# Fitting a nanobody to a helix on lumazine synthase

How do you grip a surface with few pockets to offer? This site on 6,7-dimethyl-8-ribityllumazine synthase, from Gammaproteobacteria, is a helix face beside a strand. Greasy side chains sit among very small residues and polar groups, so a binder has to cover uneven ground without stranding its hydrogen-bonding atoms. Every structure and binding effect described here is a computational prediction, with nothing measured.

The target sequence, possibly one domain of the protein, is: MNRVQKFSVGIIRTSWYEEKIEIIVNEITKHQNLKCEIIQVPGSLELAQAGKRLLQSKKSPLDALIFCGIVVRGQTSHYELVTTETFRSIGSLALEYPEVRMINNVFCVENKRQLENRIQKNTSNNVEALISSLVNS

The starting nanobody is: QVQLQESGGGLVQAGGSLRLSCAGSGRISSITIFAWFRQAPGKEREFVSSIFLITGVAVYRDSVKGRFTIARDNAANAVYLQMNSLKPEDTAVYYCAALDVGIMELYWGQGTQVTVSS

Computed backbone of the complex, before any changes:
Amino acid sequence: MNRVQKFSVGIIRTSWYEEKIEIIVNEITKHQNLKCEIIQVPGSLELAQAGKRLLQSKKSPLDALIFCGIVVRGQTSHYELVTTETFRSIGSLALEYPEVRMINNVFCVENKRQLENRIQKNTSNNVEALISSLVNS
Amino acid sequence: QVQLQESGGGLVQAGGSLRLSCAGSGRISSITIFAWFRQAPGKEREFVSSIFLITGVAVYRDSVKGRFTIARDNAANAVYLQMNSLKPEDTAVYYCAALDVGIMELYWGQGTQVTVSS
């Protein structure tokens, strides 16, 4: 067999800050050893539920699920509530599916300037750590 | 790294009670969720209960609601599972788990045996 093994990855992404989210998604999808299915939701509060629906819809198990989002204080009227519930629900889903590797790539920042260099570098680091863990498992 | 150690397992008669403890050591300050899972022989590991440490909100598998209670002990950096009205079908190895939601690191304990005789 001469083909490189591909890992099945679900990308659940939010809709706000489209240009920044596209940078995040492209940083993931550029990896040839990942077969990605992308699900878009309105905001971070919908991430875990959409991830669950994707997991339940698959005949073959996903290798990983990556949550991508951006939440900015001052642009989100209930920042603390939104970020706390987002993290709670993602964590709850991870406990429900402990055999599925999950990556929390949701950026919660005080302002847009904090995103400038962080989203691409941190996403790259998370994806490479994910790939390493999948290869070594 | 985070290390988890369960204790409190054992043999108990049906209708009896046990209290499991999970003590965490290492980098436990970043843990956001503690949970209990169980695995009976020949069966898949299944979720039992969890507690979200930021809010104290607990979640339970339907079959244990009203009988089991998860709680934290702030003084000991420990989480407990109080198991009342035990049934033979609760017989399993019980595993403590801890999750850092920020980096999505899930840590497992070694397990403690619970056996409920009829």
């Amino acid at each position: 067999m001469n083909r490189v093994q591909k890992f099945s990855v679900g990308i659940i992404r939010t809709s706000w800050y489209e240009e920044k989210i596209e940078i995040i998604v492209n940083e993931i999808t550029k990896h040839q050893n990942l077969k990605c299915e992308i699900i878009q939701v309105p905001g971070s509060l919908e991430l875990a539920q959409a991830g669950k629906r994707l997991l339940q819809s698959k005949k073959s198990p996903l290798d990983a699920l990556i949550f991508c989002g951006i939440v900015v204080r001052g642009q989100t009227s209930h920042y603390e509530l939104v970020t706390t519930e987002t993290f709670r629900s993602i964590g709850s889903l991870a406990l429900e599916y402990p055999e599925v590797r999950m990556i929390n790539n949701v950026f919660c920042v005080e302002n847009k300037r904090q995103l400038e260099n962080r989203i691409q570098k941190n996403t790259s680091n998370n994806v490479e750590a994910l790939i390493s863990s999948l290869v070594n498992s | 790294q985070v290390q988890l150690q369960e204790s409190g397992g054992g043999l108990v008669q049906a209708g009896g009670s046990l209290r499991l403890s999970c003590a965490g050591s290492g980098r436990i300050s970043s843990i956001t969720i503690f949970a209990w899972f169980r695995q009976a022989p020949g069966k898949e590991r299944e979720f039992v209960s969890s507690i979200f440490l930021i809010t104290g909100v607990a979640v339970y598998r339907d079959s244990v609601k009203g009988r089991f209670t998860i709680a934290r002990d702030n003084a000991a950096n420990a989480v407990y599972l109080q198991m009342n009205s035990l049934k033979p079908e609760d017989t399993a190895v019980y595993y403590c788990a801890a999750l850092d939601v920020g980096i999505m690191e899930l840590y497992w304990g070694q397990g403690t045996q619970v056996t409920v005789s009829s």

Numbering runs sequentially along each chain, without an antibody scheme. At the start, the binder's I33, A35, F37 and L99 gather around target L95, with I33 and L99 also covering G91. Binder F52 rests on target T84 and R88. In CDR3, binder V101 meets target F87 and hydrogen-bonds through the backbone to N104, while binder M104 lies against target I90, M102, I103 and N104.

## 1. What does moving a branch do?

With L to I at position 99, computed binding goes down sharply from the starting design. Binder L99 covers target G91 and L95, but the isoleucine variant has no reliable docked position. The two side chains are equally large and similarly greasy, which suggests that shape matters here.

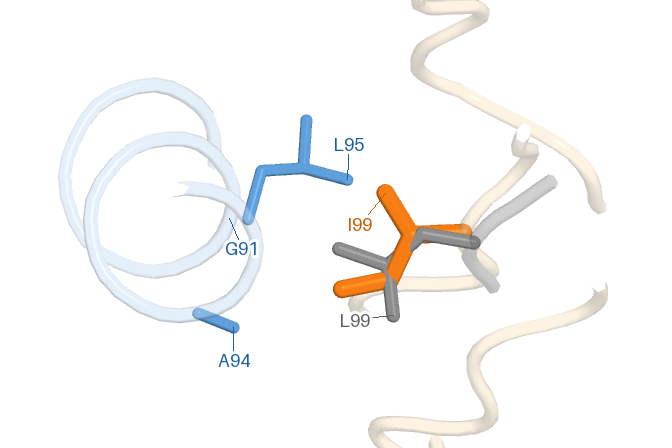
L to I at position 99 near target G91, A94 and L95, with the old side chain gray, the new one orange and target residues blue. Here and below, any dashes link polar atoms that lie close in one sampled model; a bond that most other predictions lack is treated as absent in the text.

## 2. How do two more polar side chains fare?

F to Q at position 52 and L to Y at position 106 together score far below the start. The original F52 lies on target T84 and R88, while L106 only grazes L95 and P98. The variant cannot be placed with confidence. Losing the CDR2 ring may matter, but either mutation could be responsible.

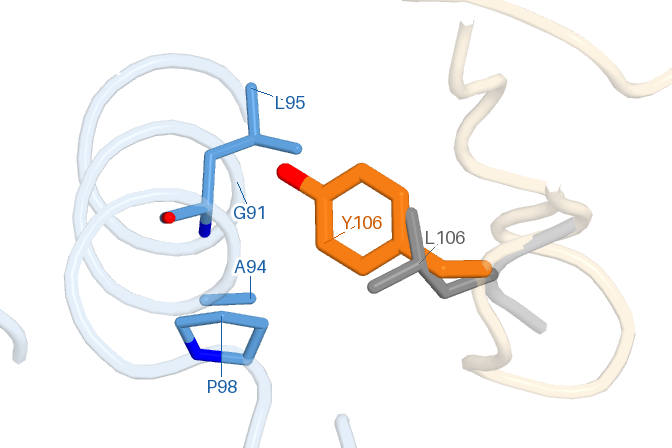
L to Y at position 106, overlaid on the earlier pose, near target G91, A94, L95 and P98.

## 3. What about a ring at position 99?

L to F at position 99 is computed to be strongly unfavorable. Leucine's fit over target G91 and L95 gives way to an uncertain pose. Since both isoleucine and phenylalanine fall short, hydrophobicity alone seems insufficient at this spot.

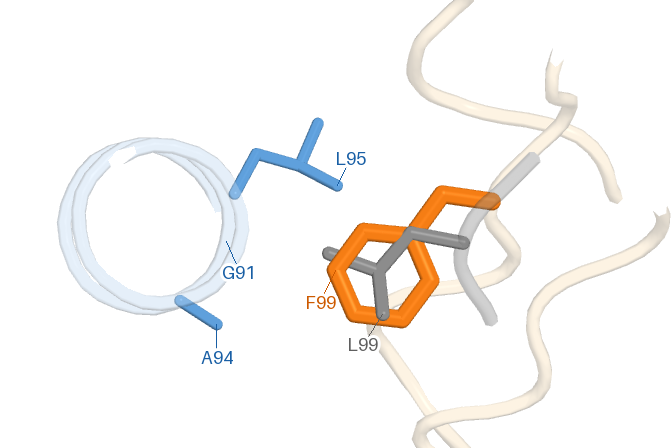
L to F at position 99 beside target G91, A94 and L95.

## 4. How much does one methyl group matter?

After S to T at position 50, predicted binding is much weaker. The binder's serine, in CDR2, hardly reaches target L95, yet the threonine variant has no convincing binding mode. So faint a contact does not explain so large an effect.

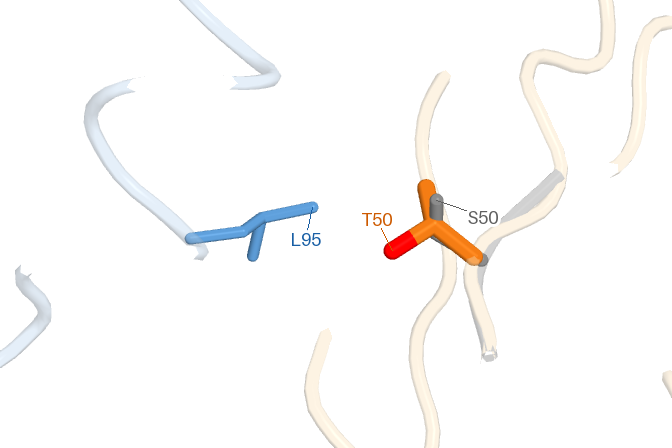
S to T at position 50, overlaid on the earlier pose, near target L95.

## 5. What happens when CDR1 and CDR2 change together?

I to V at position 33, paired with F to Q at position 52, is far inferior by the score. The original residues span target G91, L95, T84 and R88, and the variant's placement is unresolved. Both mutations plausibly remove nonpolar surface from the helix, though neither is tested alone.

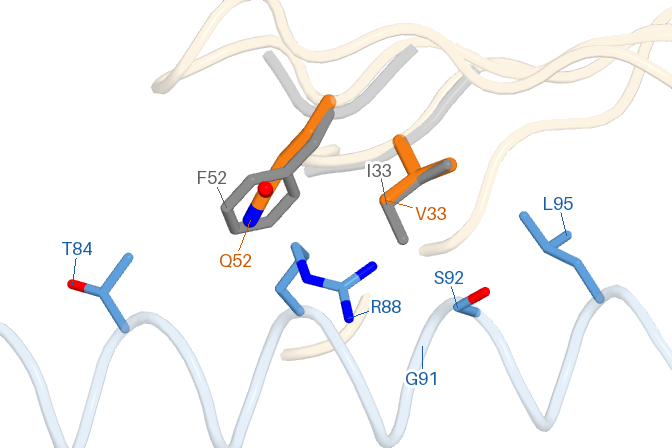
I to V at position 33 and F to Q at position 52, overlaid on the earlier pose, near target T84, R88, G91, S92 and L95.

## 6. How does leucine do in CDR1?

Combining I to L at position 33 with L to Y at position 106 sends computed binding far down. One mutation reshapes the cover over target G91 and L95, and the other enlarges a side chain at the rim near P98. No dependable pose emerges to separate their effects.

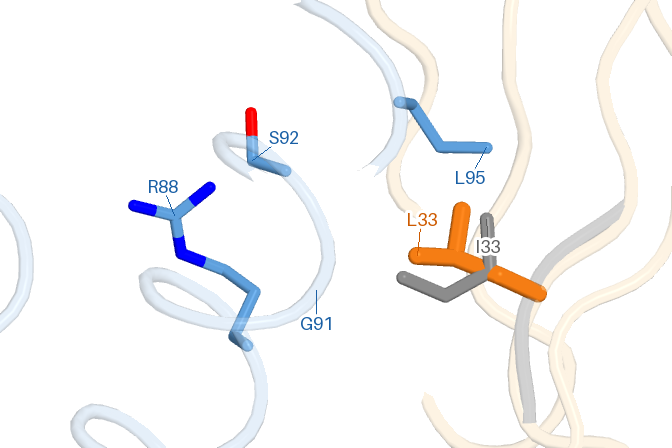
I to L at position 33, overlaid on the earlier pose, near target R88, G91, S92 and L95.

## 7. What comes of enlarging two tiny residues?

A to L at position 35 with G to N at position 102 scores far below the start. Binder A35 already touches target L95, whereas G102 just brushes target N104. Leucine might crowd the first contact, but the model offers no trustworthy complex in which to check.

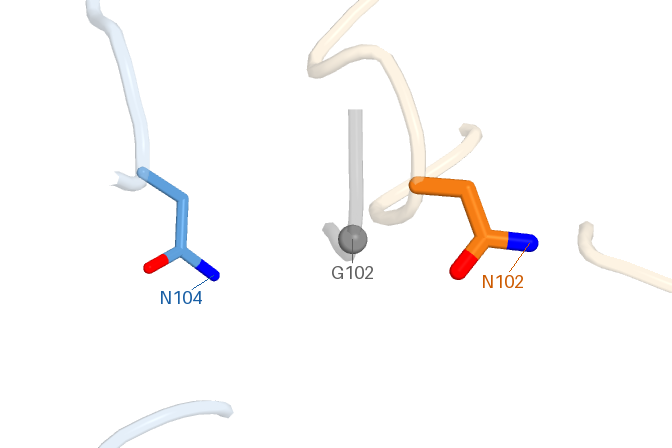
G to N at position 102, overlaid on the earlier pose, near target N104.

## 8. What if positions 33 and 99 both change?

Predicted binding is much weaker with I to L at position 33 and L to Y at position 99. Both original residues cover target G91 and L95, and changing them leaves the docking uncertain. The result echoes the other replacements of L99 without isolating tyrosine's part.

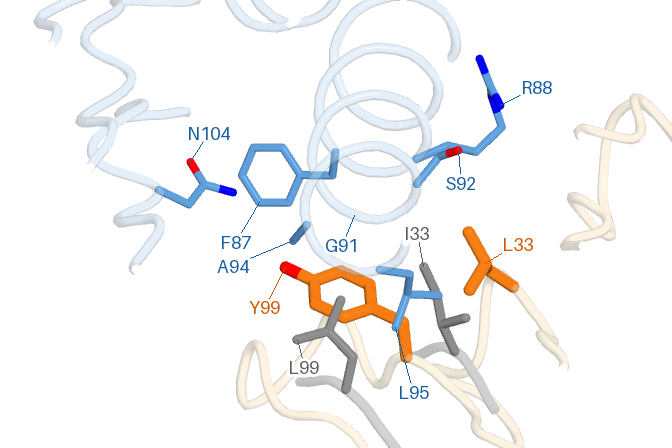
L to Y at position 99 and I to L at position 33 near target F87, R88, G91, S92, A94, L95 and N104.

## 9. What does leucine do in place of glycine?

G to L at position 102 scores above the starting design. Glycine offers only a glancing touch on target N104, while leucine settles against target F87. Covering that aromatic ring with a greasy side chain is the likely benefit. This variant becomes the running best.

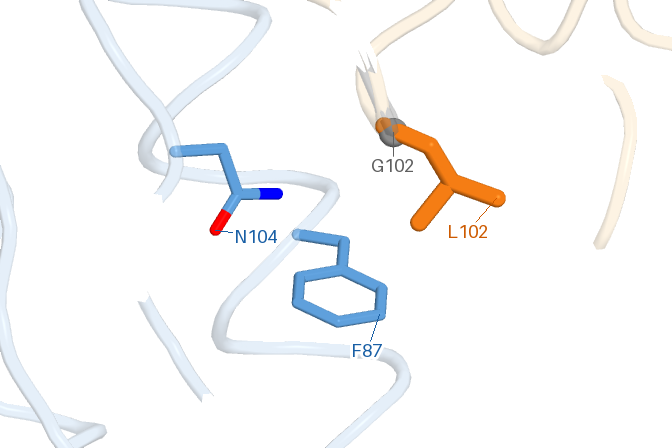
G to L at position 102 beside target F87 and N104.

## 10. How does CDR3 respond to glutamine and proline?

L to Q at position 102 plus M to P at position 104 is far inferior to the running best by the score. Binder L102 covers target F87, and binder M104 reaches target I90 and the strand from M102 to N104. The variant has no credible pose. Glutamine is more polar, and proline is shorter and constrains the backbone, so either could disrupt the loop's fit.

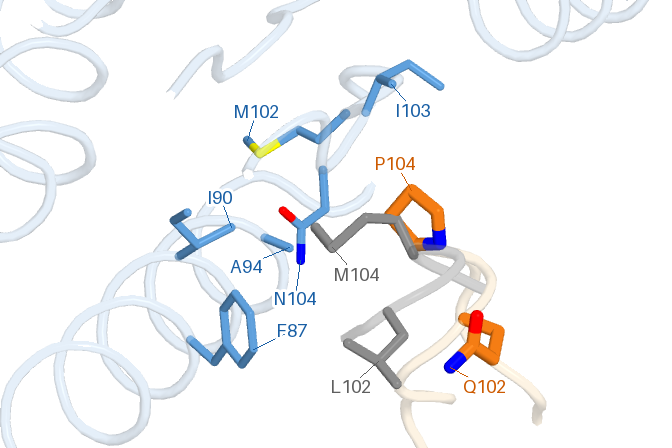
M to P at position 104 and L to Q at position 102, overlaid on the earlier pose, near target F87, I90, A94, M102, I103 and N104.

## 11. Valine or phenylalanine at position 101?

With V to F at position 101, computed binding drops steeply. The new ring still meets target F87, but the backbone hydrogen bond to target N104 disappears. Binder L102 also leaves F87, and L99 trades target L95 for A94. Fresh contacts, from binder F52 to F87 and L106 to P98, do not compensate. The bulkier residue appears to push CDR3 out of position.

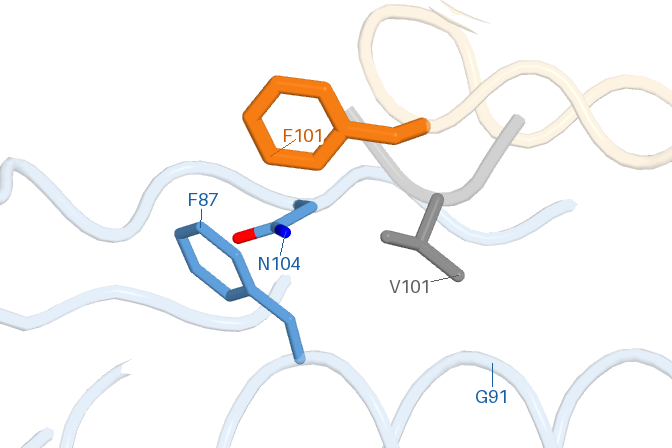
V to F at position 101 beside target F87, G91 and N104.

## 12. What do methionine and threonine bring?

I to M at position 33 together with V to T at position 57 is computed to be favorable. Methionine keeps target G91 and L95 and adds S92, perhaps because its flexible, unbranched chain can follow the helix. Binder T57 reaches target R88, where valine has no lasting contact with the target. The credit belongs to the pair, and both join L102 in the running best.

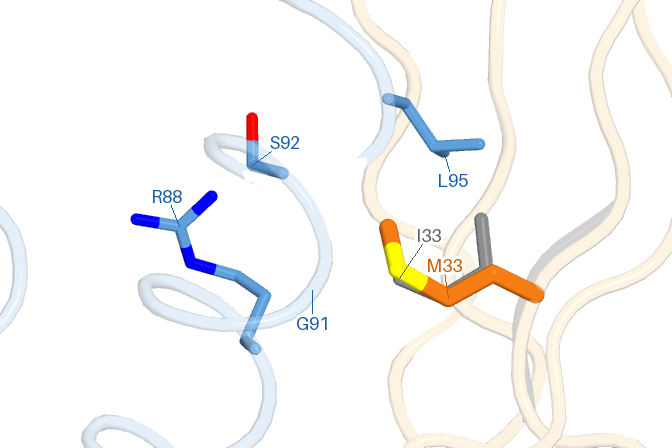
I to M at position 33 beside target R88, G91, S92 and L95.

## 13. What if bulk moves from CDR3 to CDR2?

S to F at position 50 with L to S at position 102 makes predicted binding weaker. Binder F50 gains packing on target S92 and L95, but S102 gives up F87 and merely skims target N104. Elsewhere, binder M33 gains R88 and V101 gains G91, while T57 loses R88 and M104 loses a backbone hydrogen bond to target R101.

Uncovering F87 is a plausible cost. The ring's accommodation at position 50 also suggests that simple lack of room does not explain the earlier threonine result.

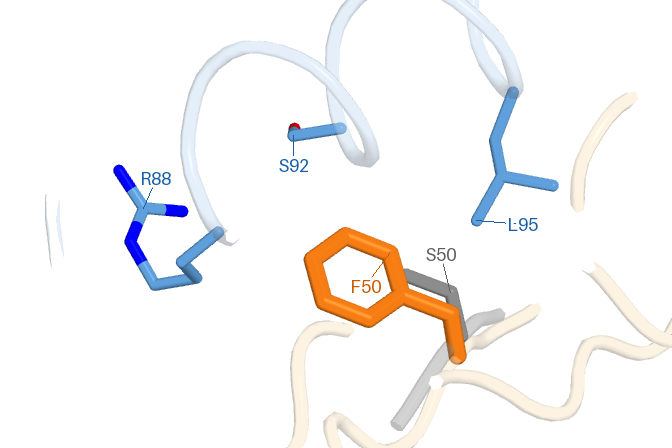
S to F at position 50 beside target R88, S92 and L95.

## 14. How do glutamate and tyrosine combine?

S to E at position 50 and L to Y at position 99 score far below the running best. The model cannot settle on a complex. Glutamate would bring a charge near greasy target L95, and tyrosine removes the leucine that covers G91 and L95. Either could account for the decline.

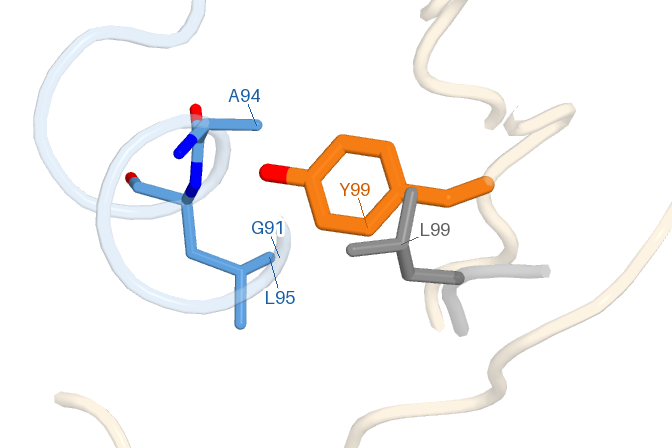
L to Y at position 99 beside target G91, A94 and L95.

## 15. What do a hydroxyl and a charge reversal do?

With F to Y at position 52 and E to K at position 105, computed binding goes up. Binder Y52 keeps its packing on target T84 and R88, adds F87, and hydrogen-bonds to the backbone of T84 and R88. Binder K105 makes no sustained contact, giving up glutamate's salt bridge to target R101.

Binder M33 also gains R88 and V101 gains I90, while T57 loses R88 and M104 loses its backbone bond to R101. Tyrosine's mix of ring and hydroxyl is an appealing explanation, although this trial cannot isolate it. Both mutations are carried forward.

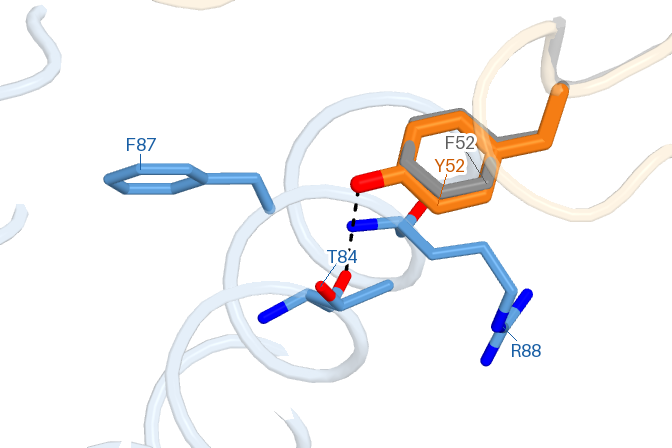
F to Y at position 52 beside target T84, F87 and R88.

## 16. What about larger hydrophobes at positions 33 and 50?

M to F at position 33 with S to I at position 50 is computed to be highly unfavorable. Binder M33 lies along target R88, G91, S92 and L95, with S50 barely in reach of L95. The variant's pose is indeterminate. A rigid ring may follow the helix poorly, though isoleucine could also be the cause.

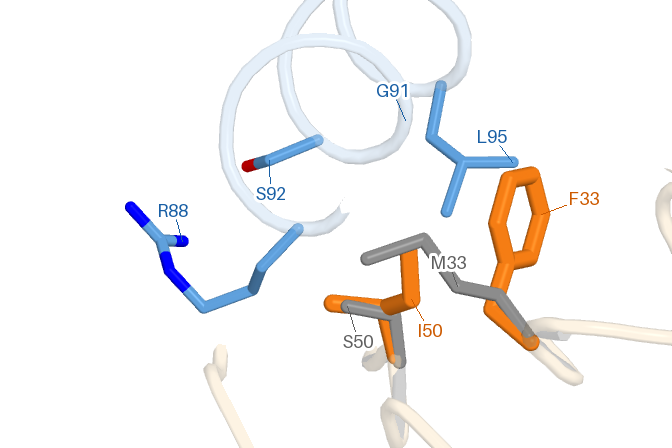
M to F at position 33 and S to I at position 50, overlaid on the earlier pose, near target R88, G91, S92 and L95.

## 17. How does a pair of phenylalanines fare?

Predicted binding is far weaker with Y to F at position 52 and V to F at position 101. Binder F52 retains the packing but loses the hydrogen bonds to target T84 and R88. F101 keeps F87 but loses I90 and the bond to target N104. Binder L102 again leaves F87, while L99 gains A94 and L106 gains L95. Since F101 is already costly alone, this does not reveal the hydroxyl's worth.

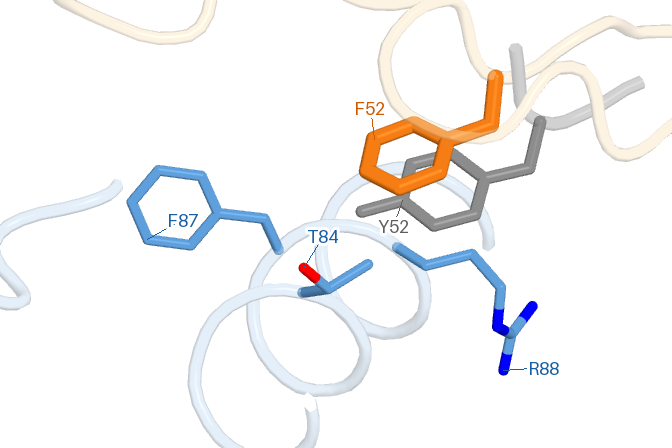
Y to F at position 52 beside target T84, F87 and R88.

## 18. What do small polar residues do along the helix?

M to T at position 33 and Y to N at position 52 score far below the running best. Binder T33 retains only target L95, and N52 only R88, without tyrosine's hydrogen bonds. New contacts from binder F47 to L95 and T55 to R88 do not make up the difference. The shorter side chains probably leave too much of the helix uncovered.

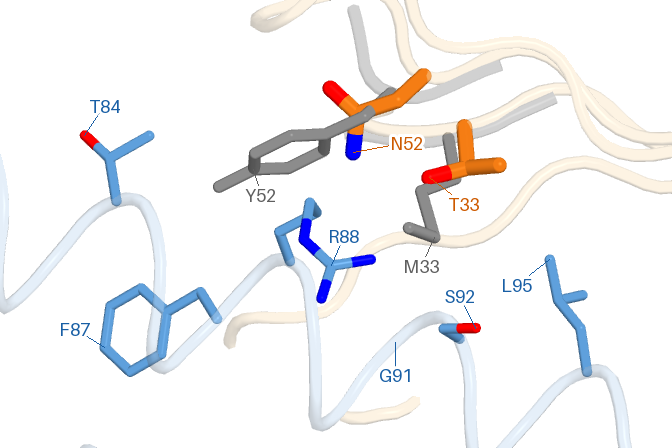
M to T at position 33 and Y to N at position 52 near target T84, F87, R88, G91, S92 and L95.

## What this target wants

The best design is the one from trial 15, carrying M33, Y52, T57, L102 and K105. It scores far above the start and has a confidently predicted interface.

Its sequence is: QVQLQESGGGLVQAGGSLRLSCAGSGRISSITMFAWFRQAPGKEREFVSSIYLITGTAVYRDSVKGRFTIARDNAANAVYLQMNSLKPEDTAVYYCAALDVLIMKLYWGQGTQVTVSS

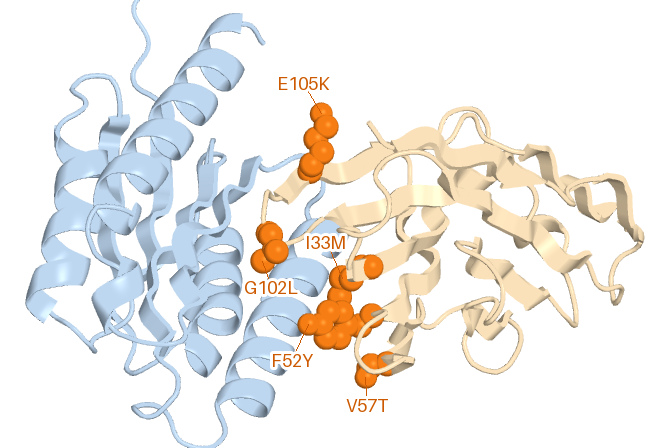
The final complex, with the target pale blue, the binder pale orange and side chains that differ from the start shown as orange spheres.

The predictions favor closely fitted nonpolar cover around target G91 and L95, supplied by leucine at binder position 99 and flexible methionine at 33, with A35 and F37 alongside. Near target T84, F87 and R88, they favor tyrosine at 52, which both packs and hydrogen-bonds. Support for M33 and Y52 comes from paired mutations, and their partners T57 and K105 make no steady contact in the final complex.

In CDR3, the predictions favor compact valine at 101, preserving the backbone bond to target N104, and leucine at 102 against target F87. Binder M104 spans the helix and strand, and L106 rests on target P98. The clearest things to avoid are isoleucine or phenylalanine at 99, phenylalanine at 101 and threonine at 50, each of which sharply weakens predicted binding on its own.